Designing a nanobody against barrier-to-autointegration factor 1

The target is barrier-to-autointegration factor 1 from Rhabditida.

Target sequence: MSTSVKHREFIGEPMGDKEVTAIAGIGETYGKKLAEKGYDKAYVLLGQFLLLKKDQEIFIDWLKEEVGVSAQHGKNAAACLHEWTEQYM

Starting nanobody, numbered sequentially along the chain: QVQLQESGGGLVQAGGSLRLSCTTSGLDFILLFLSWFRQAPGEEREFVGAIRWGNGRTDYADSVKGRFTISRDNAKNTFYLQMNSLKTEDTAVYYCAAMVLDISRGYRVEEYWGQGTQVTVSS

Predicted starting complex, target first:
């Protein structure tokens, strides 16, 4: 597994009020679709991940069902949020 | 810090209804979601349902779907659990729990619980 610059930047600090597109794997296209469904801030998507008990496979499936996020992008987002929680939970 | 206080519990006959309230208070937090749990004597604590702050979406345990509804009143910092068609099996202490980002702690995730309110459903 390689981690992107986006991944490293996200997990290296508090998420604050960052847009959902700050999460690795969530680019402009997926971010717009998520925002249209009310997941516009990174912390809103974190809330969903925590509600799914940090289960990465369930979260990946949820992203696919909600906005059509590809398996690889969903894995990147799940890993990013998981690692963030290791620092800030 | 976030404080949670449940209210509205009591004795009700089977088939009846109750509405529980959870009042949130505190400063410098972002509520991620609010959950309701219940615990009957001798049982493990059981998830009942949750409401997401950001978009208001709800999820429920299968045992309560169609009978229980979670809603919010942001002006009063209050969340509700409307319980309809109550069964004796719903007898438990009901808790609300909030998952938050604590701004004063660098946006760390924190979980807060209320003290619980007793619901007793008689046949």
């Amino acid at each position: 597994m390689s981690t992107s610059v986006k991944h490293r930047e996200f997990i290296g600090e508090p998420m604050g009020d960052k847009e959902v597109t700050a999460i690795a794997g969530i680019g402009e296209t997926y971010g717009k679709k998520l925002a249209e469904k009310g997941y516009d801030k990174a912390y809103v998507l974190l809330g969903q991940f925590l509600l799914l008990k940090k289960d990465q496979e369930i979260f990946i499936d949820w992203l696919k069902e909600e906005v059509g996020v590809s398996a690889q992008h969903g894995k990147n987002a799940a890993a990013c949020l998981h690692e963030w929680t290791e620092q800030y939970m | 810090q976030v404080q949670l206080q449940e209210s509205g519990g009591g004795l009700v006959q089977a088939g009846g209804s109750l509405r529980l309230s959870c009042t949130t208070s505190g400063l410098d937090f972002i509520l991620l979601f609010l959950s309701w749990f219940r615990q009957a004597p001798g049982e493990e604590r059981e998830f009942v349902g949750a409401i997401r702050w950001g978009n208001g979406r709800t999820d429920y345990a299968d045992s309560v779907k169609g009978r229980f509804t979670i809603s919010r009143d942001n002006a009063k910092n209050t969340f509700y659990l409307q319980m309809n068609s109550l069964k004796t099996e719903d007898t438990a202490v009901y808790y609300c729990a909030a998952m938050v980002l604590d701004i004063s702690r660098g946006y760390r995730v924190e979980e807060y619980w209320g003290q619980g309110t007793q619901v007793t459903v008689s046949s």

All structures and changes in binding here are computed predictions, not laboratory measurements.

Mutant 1. The binder receives p.Asn55Asp and p.Arg57Lys in CDR2, and p.Tyr107Ala in CDR3. Asn55 hydrogen-bonds to the target's Lys37 backbone, Arg57 bonds to target Tyr39 and Glu66, and Tyr107 rests on target Pro14 and Gly16. The mutant is predicted to bind less strongly than the starting design, which remains the incumbent. No reliable pose emerges, though losing the ring over the target's proline is a plausible cost.

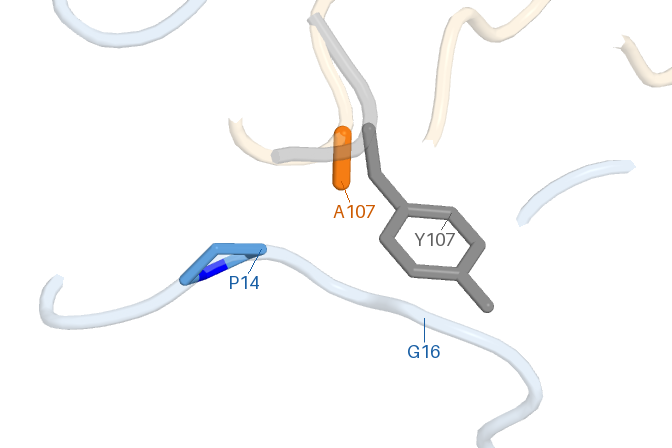
p.Tyr107Ala overlaid on the earlier pose near target Pro14 and Gly16, with the old side chain gray, the new one orange and target residues blue. These views use one predicted model apiece and draw its polar contacts as dashes; only those that persist from model to model count as bonds in the text.

Mutant 2. The changes are p.Arg52Lys, p.Leu101Arg and p.Tyr107Phe. Arg52, in CDR2, hydrogen-bonds to target Gln48 and touches Leu51; Leu101, in CDR3, lies against target Tyr43; Tyr107 covers target Pro14 and Gly16. The modelled hold on the target is far looser. The model cannot place the binder confidently, but a charge at the hydrophobic position 101 is one suspect.

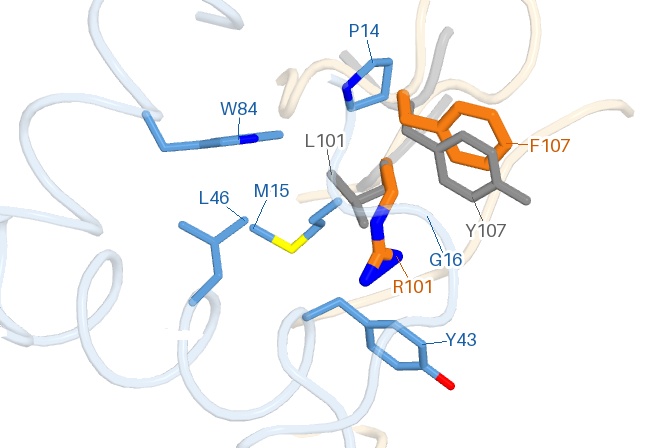
p.Leu101Arg and p.Tyr107Phe overlaid on the earlier pose near target Pro14, Tyr43 and Trp84.

Mutant 3. CDR3 takes p.Met99Val, p.Asp102Pro and p.Arg108Pro. Met99 grazes target Leu50, Asp102 has no lasting contact, and Arg108 leans on target Tyr88. Predicted affinity decreases sharply. There is no dependable pose. Two prolines may distort the loop, particularly beside binder Val109, which pairs backbone to backbone with target Tyr88.

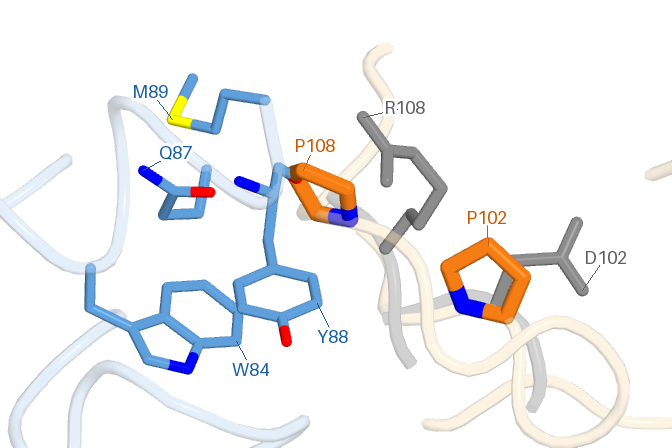
p.Arg108Pro and p.Asp102Pro overlaid on the earlier pose near target Trp84, Tyr88 and Met89.

Mutant 4. This combines p.Leu32Tyr, p.Phe33Tyr, p.Tyr107Phe and p.Arg108Met. In CDR1, Leu32 touches target Tyr43 and Phe33 covers target Gly47, Leu50 and Leu51; residues 107 and 108 meet target Pro14 and Tyr88, respectively. Computed binding strength is much lower than the incumbent's. The pose is unresolved, although two tyrosines might crowd CDR1 against the target helix.

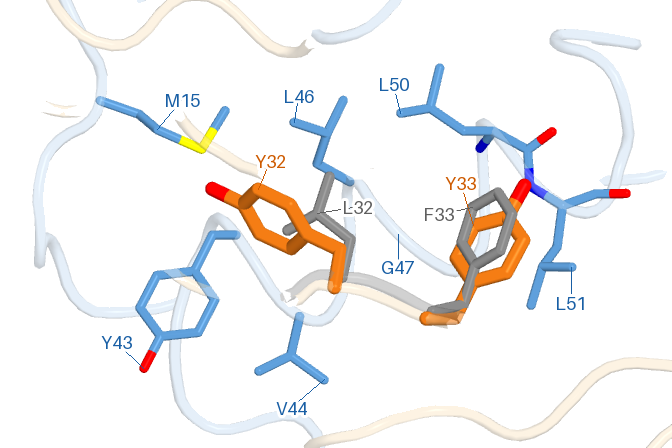
p.Leu32Tyr and p.Phe33Tyr overlaid on the earlier pose near target Tyr43, Gly47, Leu50 and Leu51.

Mutant 5. The changes are p.Gly54Ala, p.Arg57Tyr and p.Tyr107Trp. Gly54, in CDR2, skims target Gly38 and Val44. Arg57 bonds to target Tyr39 and Glu66 but sits near the like-charged Lys37, and Tyr107 rests on target Pro14 and Gly16. The mutant is predicted to bind far more strongly and becomes the incumbent.

Ala54 now meets target Val44, Trp107 takes over its predecessor's contacts, and Tyr57 has no stable partner. Binder Asn55 also lets go of target Lys37 and Gly38. The added methyl, broader ring and relieved repulsion could each help, but their shares cannot be separated.

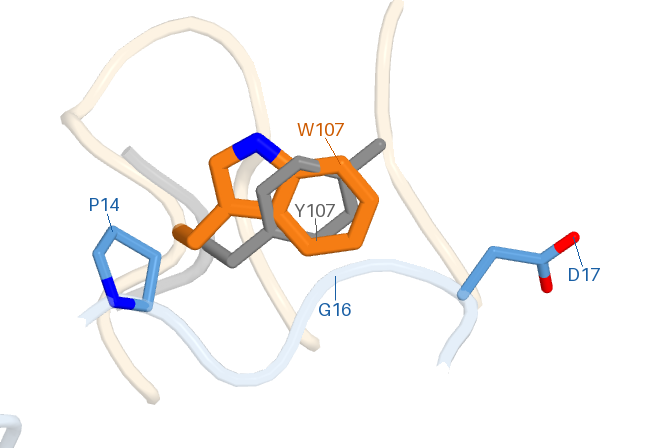
p.Tyr107Trp beside target Pro14, Gly16 and Asp17.

Mutant 6. Here the binder takes p.Phe33Ile, p.Tyr57Phe and p.Gly106Ile. Phe33 covers target Gly47, Leu50 and Leu51, Tyr57 is unengaged, and Gly106, in CDR3, brushes target Pro14 and Tyr88. The predicted hold is much looser. With no trustworthy pose, one can only suggest that branched isoleucine fits poorly at 33 or restricts the loop at 106.

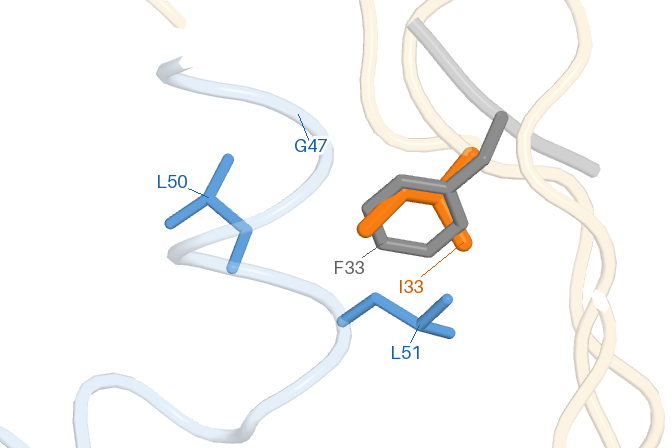
p.Phe33Ile beside target Gly47, Leu50 and Leu51.

Mutant 7. The changes are p.Leu31Ala in CDR1, p.Arg52Leu in CDR2 and p.Glu110Arg in CDR3. Only Arg52 steadily engages the target, through Gln48 and Leu51. Predicted affinity increases, and all three changes carry forward.

Leu52 gives up the hydrogen bond and nestles against target Tyr39, Gly47 and Leu51, a largely nonpolar patch that probably suits it. Binder Leu32 gains target Leu46, and binder Asn55 regains the target's Lys37 backbone, while binder Arg108 loses a bond to the target's Met89 backbone. Ala31 and Arg110 stay off the interface, though they may contribute indirectly.

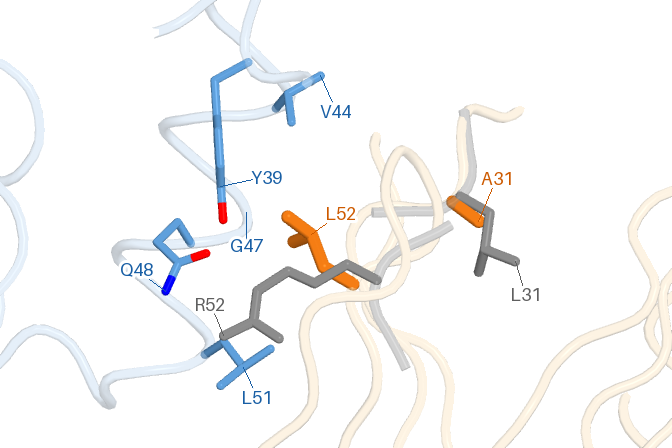
p.Arg52Leu and p.Leu31Ala, with target Tyr39, Gly47, Gln48 and Leu51.

Mutant 8. This tests p.Trp53Asp in CDR2 with p.Ser104Gly and p.Arg105Pro in CDR3, none of them at a regular contact. Computed binding strength is about level with the incumbent, which stays. The new residues also miss the target, which may explain the tolerance. Binder framework residue Phe47 picks up target Lys53 without evident benefit.

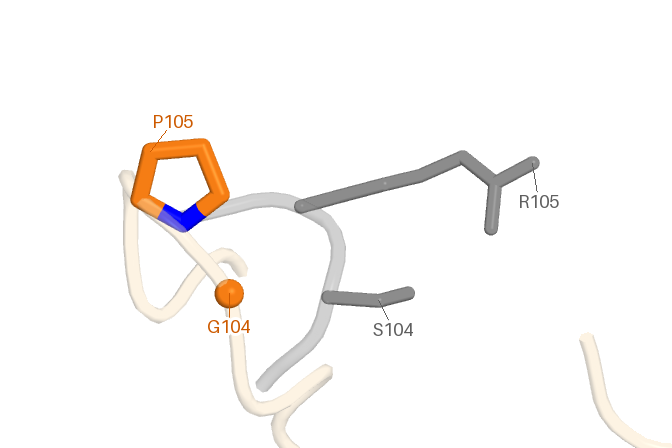
p.Arg105Pro and p.Ser104Gly, with the old binder overlaid on the new pose and no target residue close enough to draw.

Mutant 9. The changes are p.Asn55Gln, p.Trp107Leu and p.Val109Ala. Asn55 hydrogen-bonds to target Tyr39 and the Lys37 backbone, Trp107 covers target Pro14 and Gly16, and Val109 sits among target Leu50, Trp84 and Met89. The mutant is predicted to bind far less strongly. Gln55 loses the bond to target Tyr39, Leu107 loses target Gly16, and Ala109 keeps its backbone pairing but no longer reaches target Leu50. Thinning the interface in several places is the likely cost.

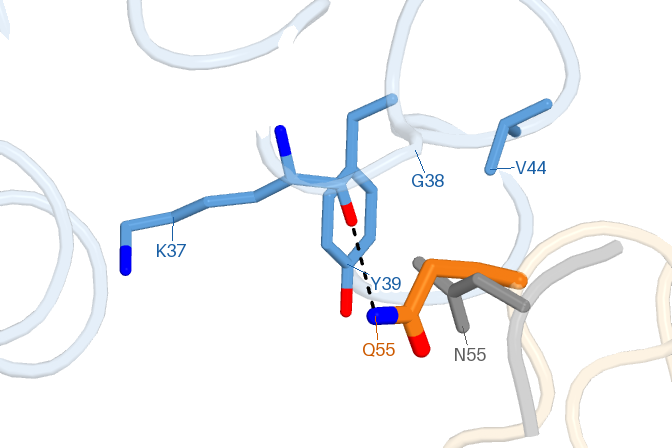
p.Asn55Gln beside target Lys37, Gly38 and Tyr39.

Mutant 10. The binder takes p.Leu32Pro, p.Leu52Phe, p.Tyr57Ile and p.Gly106Ser. Leu32 touches target Tyr43 and Leu46, and Leu52 touches target Tyr39, Gly47 and Leu51. Tyr57 now lies on target Gln48 and Leu51, while Gly106 skims target Pro14 and Tyr88. The modelled hold is far looser. No credible pose results; proline might bend CDR1, or phenylalanine might crowd position 52.

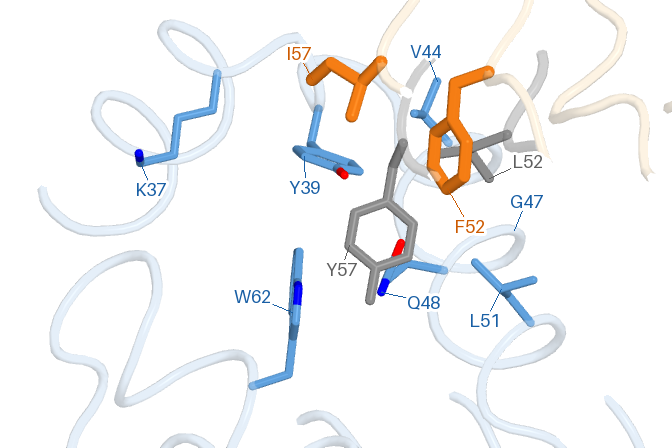
p.Leu52Phe and p.Tyr57Ile beside target Tyr39, Gln48, Leu51 and Trp62.

Mutant 11. The changes are p.Phe33Asn, p.Leu52Asn, p.Trp107Leu and p.Arg108Leu. Phe33 and Leu52 share target Leu51, Trp107 covers target Pro14 and Gly16, and Arg108 touches target Tyr88 and bonds to the Gln87 backbone. Predicted affinity is roughly maintained, and the incumbent stays.

Asn33 and Asn52 hydrogen-bond to the backbones of target Gly47 and Val44, respectively, perhaps offsetting lost hydrophobic contact. Leu107 keeps target Pro14 and Leu108 keeps target Tyr88. Since p.Trp107Leu is tolerated here, suspicion for mutant 9 shifts toward its other two changes.

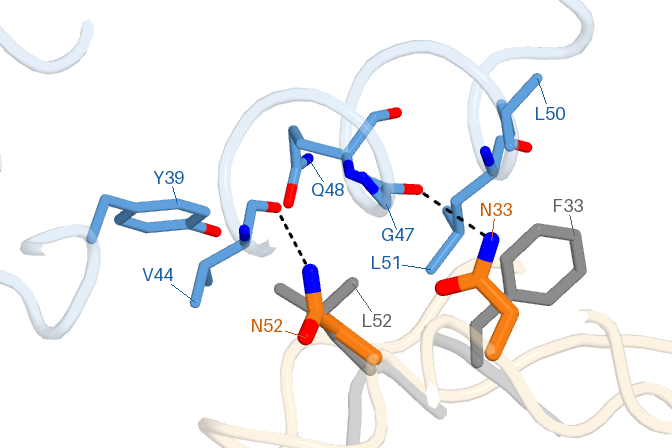
p.Leu52Asn and p.Phe33Asn beside target Val44, Gly47 and Leu51.

Mutant 12. This combines p.Asn55Ile, p.Tyr57Phe, p.Asp59Ser and p.Gly106Arg. Asn55 bonds to target Lys37 and Tyr39, Tyr57 and Asp59 in CDR2 both touch target Leu51, and Gly106 brushes target Pro14 and Tyr88. Computed binding strength is lower. Ile55 makes no hydrogen bonds, Arg106 adds nothing firm, and Phe57, Ser59 and binder Ala50 all lack contact with target Leu51. Uncovering that leucine probably contributes.

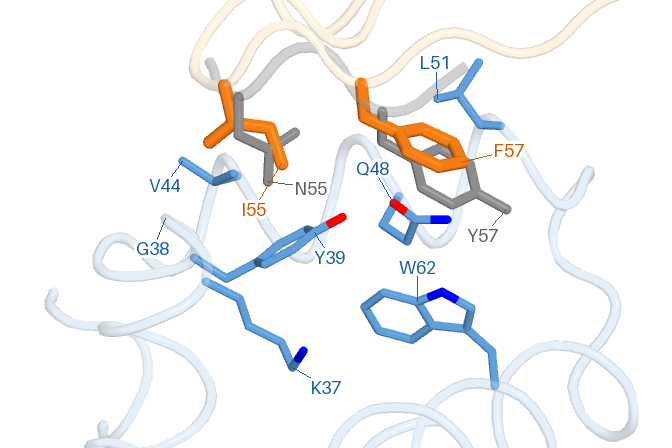
p.Asn55Ile and p.Tyr57Phe beside target Lys37, Tyr39, Gln48 and Leu51.

Mutant 13. CDR1 takes p.Ile30Val, p.Leu32Ser and p.Phe33Arg. Ile30 and Leu32 lie against target Tyr43, and Phe33 against target Leu50 and Leu51. The mutant is predicted to bind much less strongly. Its placement is uncertain, but shrinking two hydrophobic residues and putting a charge by the target's leucines plausibly spoils the fit.

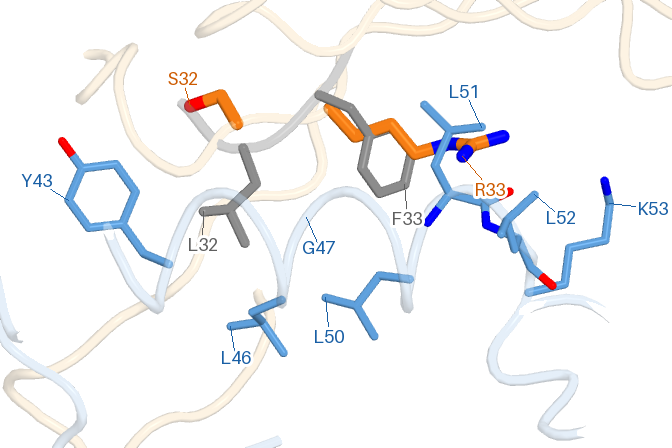
p.Phe33Arg and p.Leu32Ser overlaid on the earlier pose near target Tyr43, Leu46, Leu50 and Leu51.

Mutant 14. The changes are p.Ile30Val, p.Leu52Phe and p.Arg108Asp. Ile30 touches target Tyr43, Leu52 sits against target Tyr39, Gly47 and Leu51, and Arg108 engages target Gln87 and Tyr88. The predicted hold is far looser. Val30 keeps its contact and Phe52 adds target Gln48, but binder Asn55 loses both hydrogen bonds, and Asp108 only skims target Tyr88 and Met89. The ring may displace Asn55, and aspartate may be too short and polar to lie along the tyrosine.

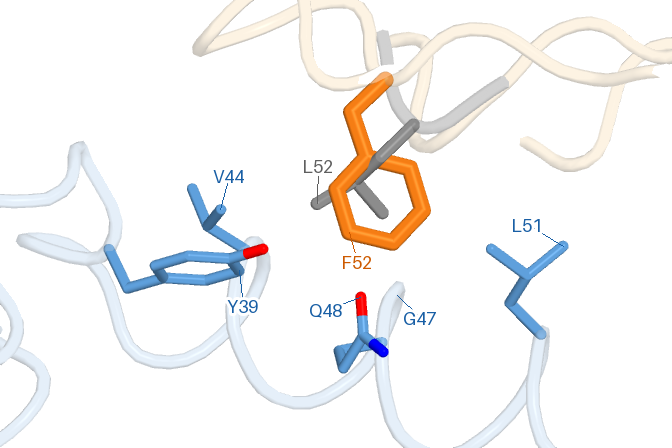
p.Leu52Phe beside target Tyr39, Gly47, Gln48 and Leu51.

Mutant 15. The binder takes p.Leu32Val, p.Phe33Met, p.Tyr57Arg and p.Arg108Met. Leu32 meets target Tyr43 and Leu46, Phe33 meets target Leu50 and Leu51, Tyr57 meets target Gln48 and Leu51, and Arg108 meets target Gln87 and Tyr88. Modelled affinity is about maintained, so the incumbent stands.

Val32 makes only glancing contact, but the methionines preserve the packing at 33 and 108. Arg57 restores the hydrogen bond to target Tyr39 and the salt bridge to Glu66, possibly compensating. Arginine therefore seems workable at 57, which cautions against crediting its removal for mutant 5.

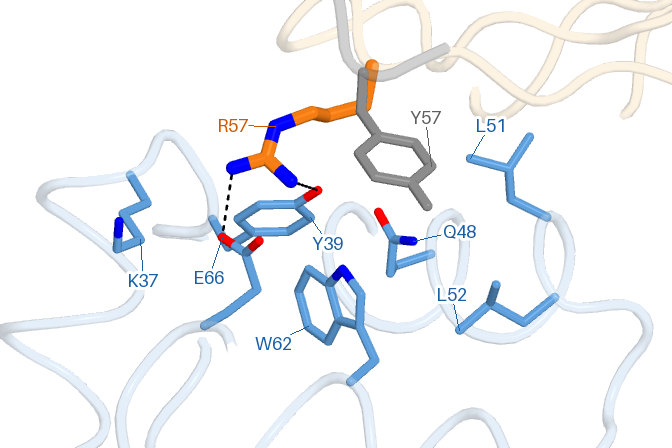
p.Tyr57Arg beside target Lys37, Tyr39 and Glu66.

Mutant 16. The changes are p.Leu32Asp, p.Asp59Glu and p.Leu101Met. Both leucines touch target Tyr43, Leu32 also reaches target Leu46, and Asp59 touches target Leu51. Predicted binding strength is lower than the incumbent's. Asp32 keeps target Tyr43 and bonds to the Gly47 backbone but loses Leu46. Met101 moves to target Met15, and Glu59 leaves target Leu51. The new bond apparently does not repay the lost packing.

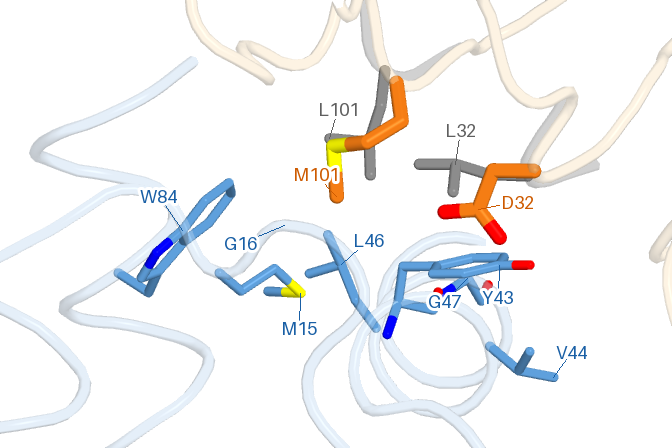
p.Leu32Asp and p.Leu101Met beside target Met15, Tyr43, Leu46 and Gly47.

Mutant 17. This tests p.Asn55Trp, p.Asp59Val, p.Gly106Val and p.Arg108Tyr. Asn55 bonds to target Lys37 and Tyr39, Asp59 touches target Leu51, Gly106 skims target Pro14 and Tyr88, and Arg108 engages target Gln87 and Tyr88. The mutant is predicted to bind far less strongly. Trp55 bonds to the target's Gly38 backbone instead, Val59 and Tyr108 keep their packing partners, and Val106 stays marginal. Binder Val109 loses target Leu50, so the added bulk may unseat CDR3.

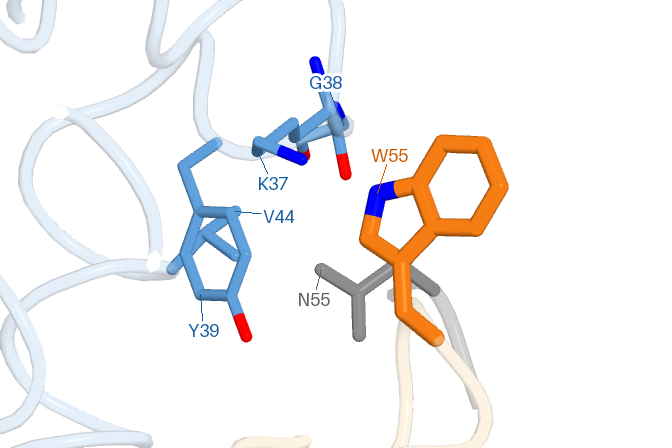
p.Asn55Trp beside target Lys37, Gly38 and Tyr39.

Mutant 18. The changes are p.Leu32Met, p.Phe33Tyr, p.Asn55Met and p.Tyr57Gln. Leu32 touches target Tyr43 and Leu46, Phe33 and Tyr57 share target Leu51, and Asn55 bonds to target Lys37 and Tyr39. The computed hold is much looser. Tyr33 keeps its contacts, but Met32 slides off target Tyr43, Met55 makes no hydrogen bonds, and Gln57 only grazes target Tyr39. Binder Leu52 also loses target Tyr39 and Gly47, suggesting that CDR2 loosens as a whole.

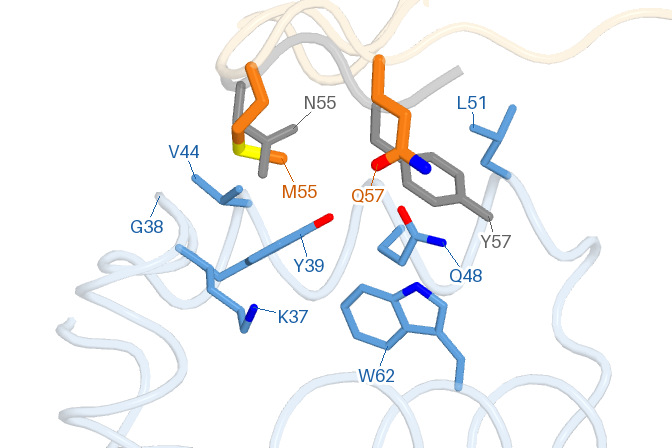
p.Asn55Met and p.Tyr57Gln beside target Lys37, Tyr39, Gln48 and Leu51.

Mutant 19. The binder takes p.Leu34Tyr in CDR1, p.Trp53Asp in CDR2, and p.Arg105Pro and p.Glu111Gln in CDR3. None of the old residues consistently touches the target. Predicted affinity increases, making this the incumbent.

The new residues stay off the interface too, while binder Leu32 gains target Gly47 and binder Phe47 gains target Lys53. Mutant 8 shares the changes at 53 and 105 and the Phe47 contact without improving, so Tyr34 or Gln111 may help position the loops. The contacts alone do not explain the gain.

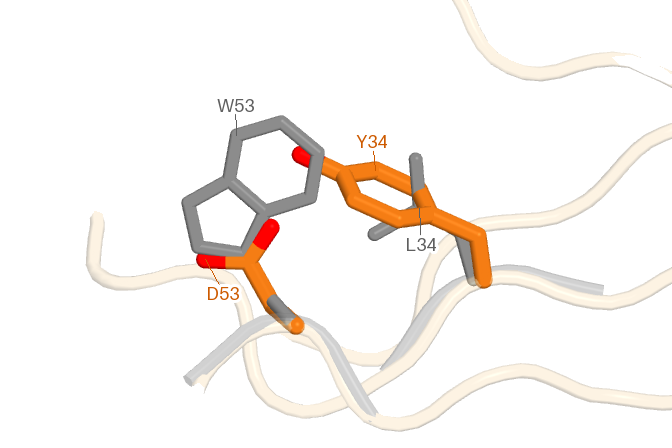
p.Leu34Tyr and p.Trp53Asp, with no target residue close enough to draw.

The best design overall is mutant 19, which also carries the changes from mutants 5 and 7. It has a confidently modelled interface and is predicted to bind far more strongly than the start.

Final sequence: QVQLQESGGGLVQAGGSLRLSCTTSGLDFIALFYSWFRQAPGEEREFVGAILDANGYTDYADSVKGRFTISRDNAKNTFYLQMNSLKTEDTAVYYCAAMVLDISPGWRVRQYWGQGTQVTVSS

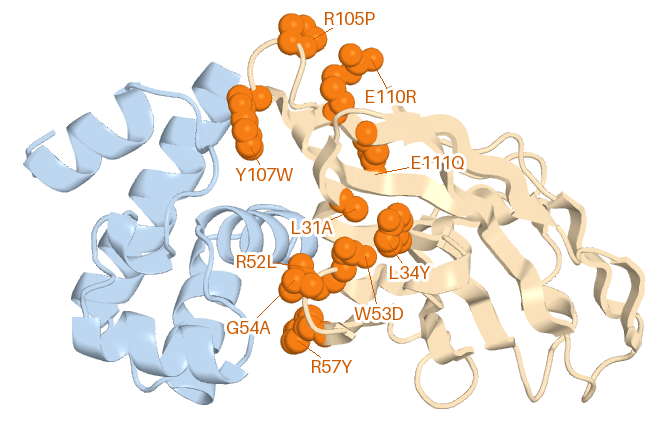
The final complex, with the target pale blue, the binder pale orange and side chains that differ from the start as orange spheres.

The predictions favor a mostly hydrophobic cover over the target helix from Tyr43 to Leu51. Binder Ile30, Leu32 and Leu101 surround target Tyr43, while binder Phe33, Ala50, Leu52 and Tyr57 gather on target Leu51, and binder Ala54 meets target Val44. Methionine at 33 seems acceptable, as do asparagines at 33 and 52 that bond to the target backbone. At the edge, the predictions favor binder Asn55, whose short amide bonds to target Lys37 and Tyr39.

In CDR3, they favor a broad side chain such as tryptophan at 107 over target Pro14 and Gly16, and arginine, leucine or methionine at 108 along target Tyr88. Binder Val109 pairs with that tyrosine's backbone and fills the space by target Leu50, Trp84 and Met89.

Every mutant that replaces binder Asn55, Asp59 or Gly106 is predicted to bind more weakly, as are those with a charge at 32, 33 or 101, tyrosine at 33, phenylalanine at 52, or proline at 32 or 108. These changes always come with others, so treat them as things to avoid rather than established individual causes.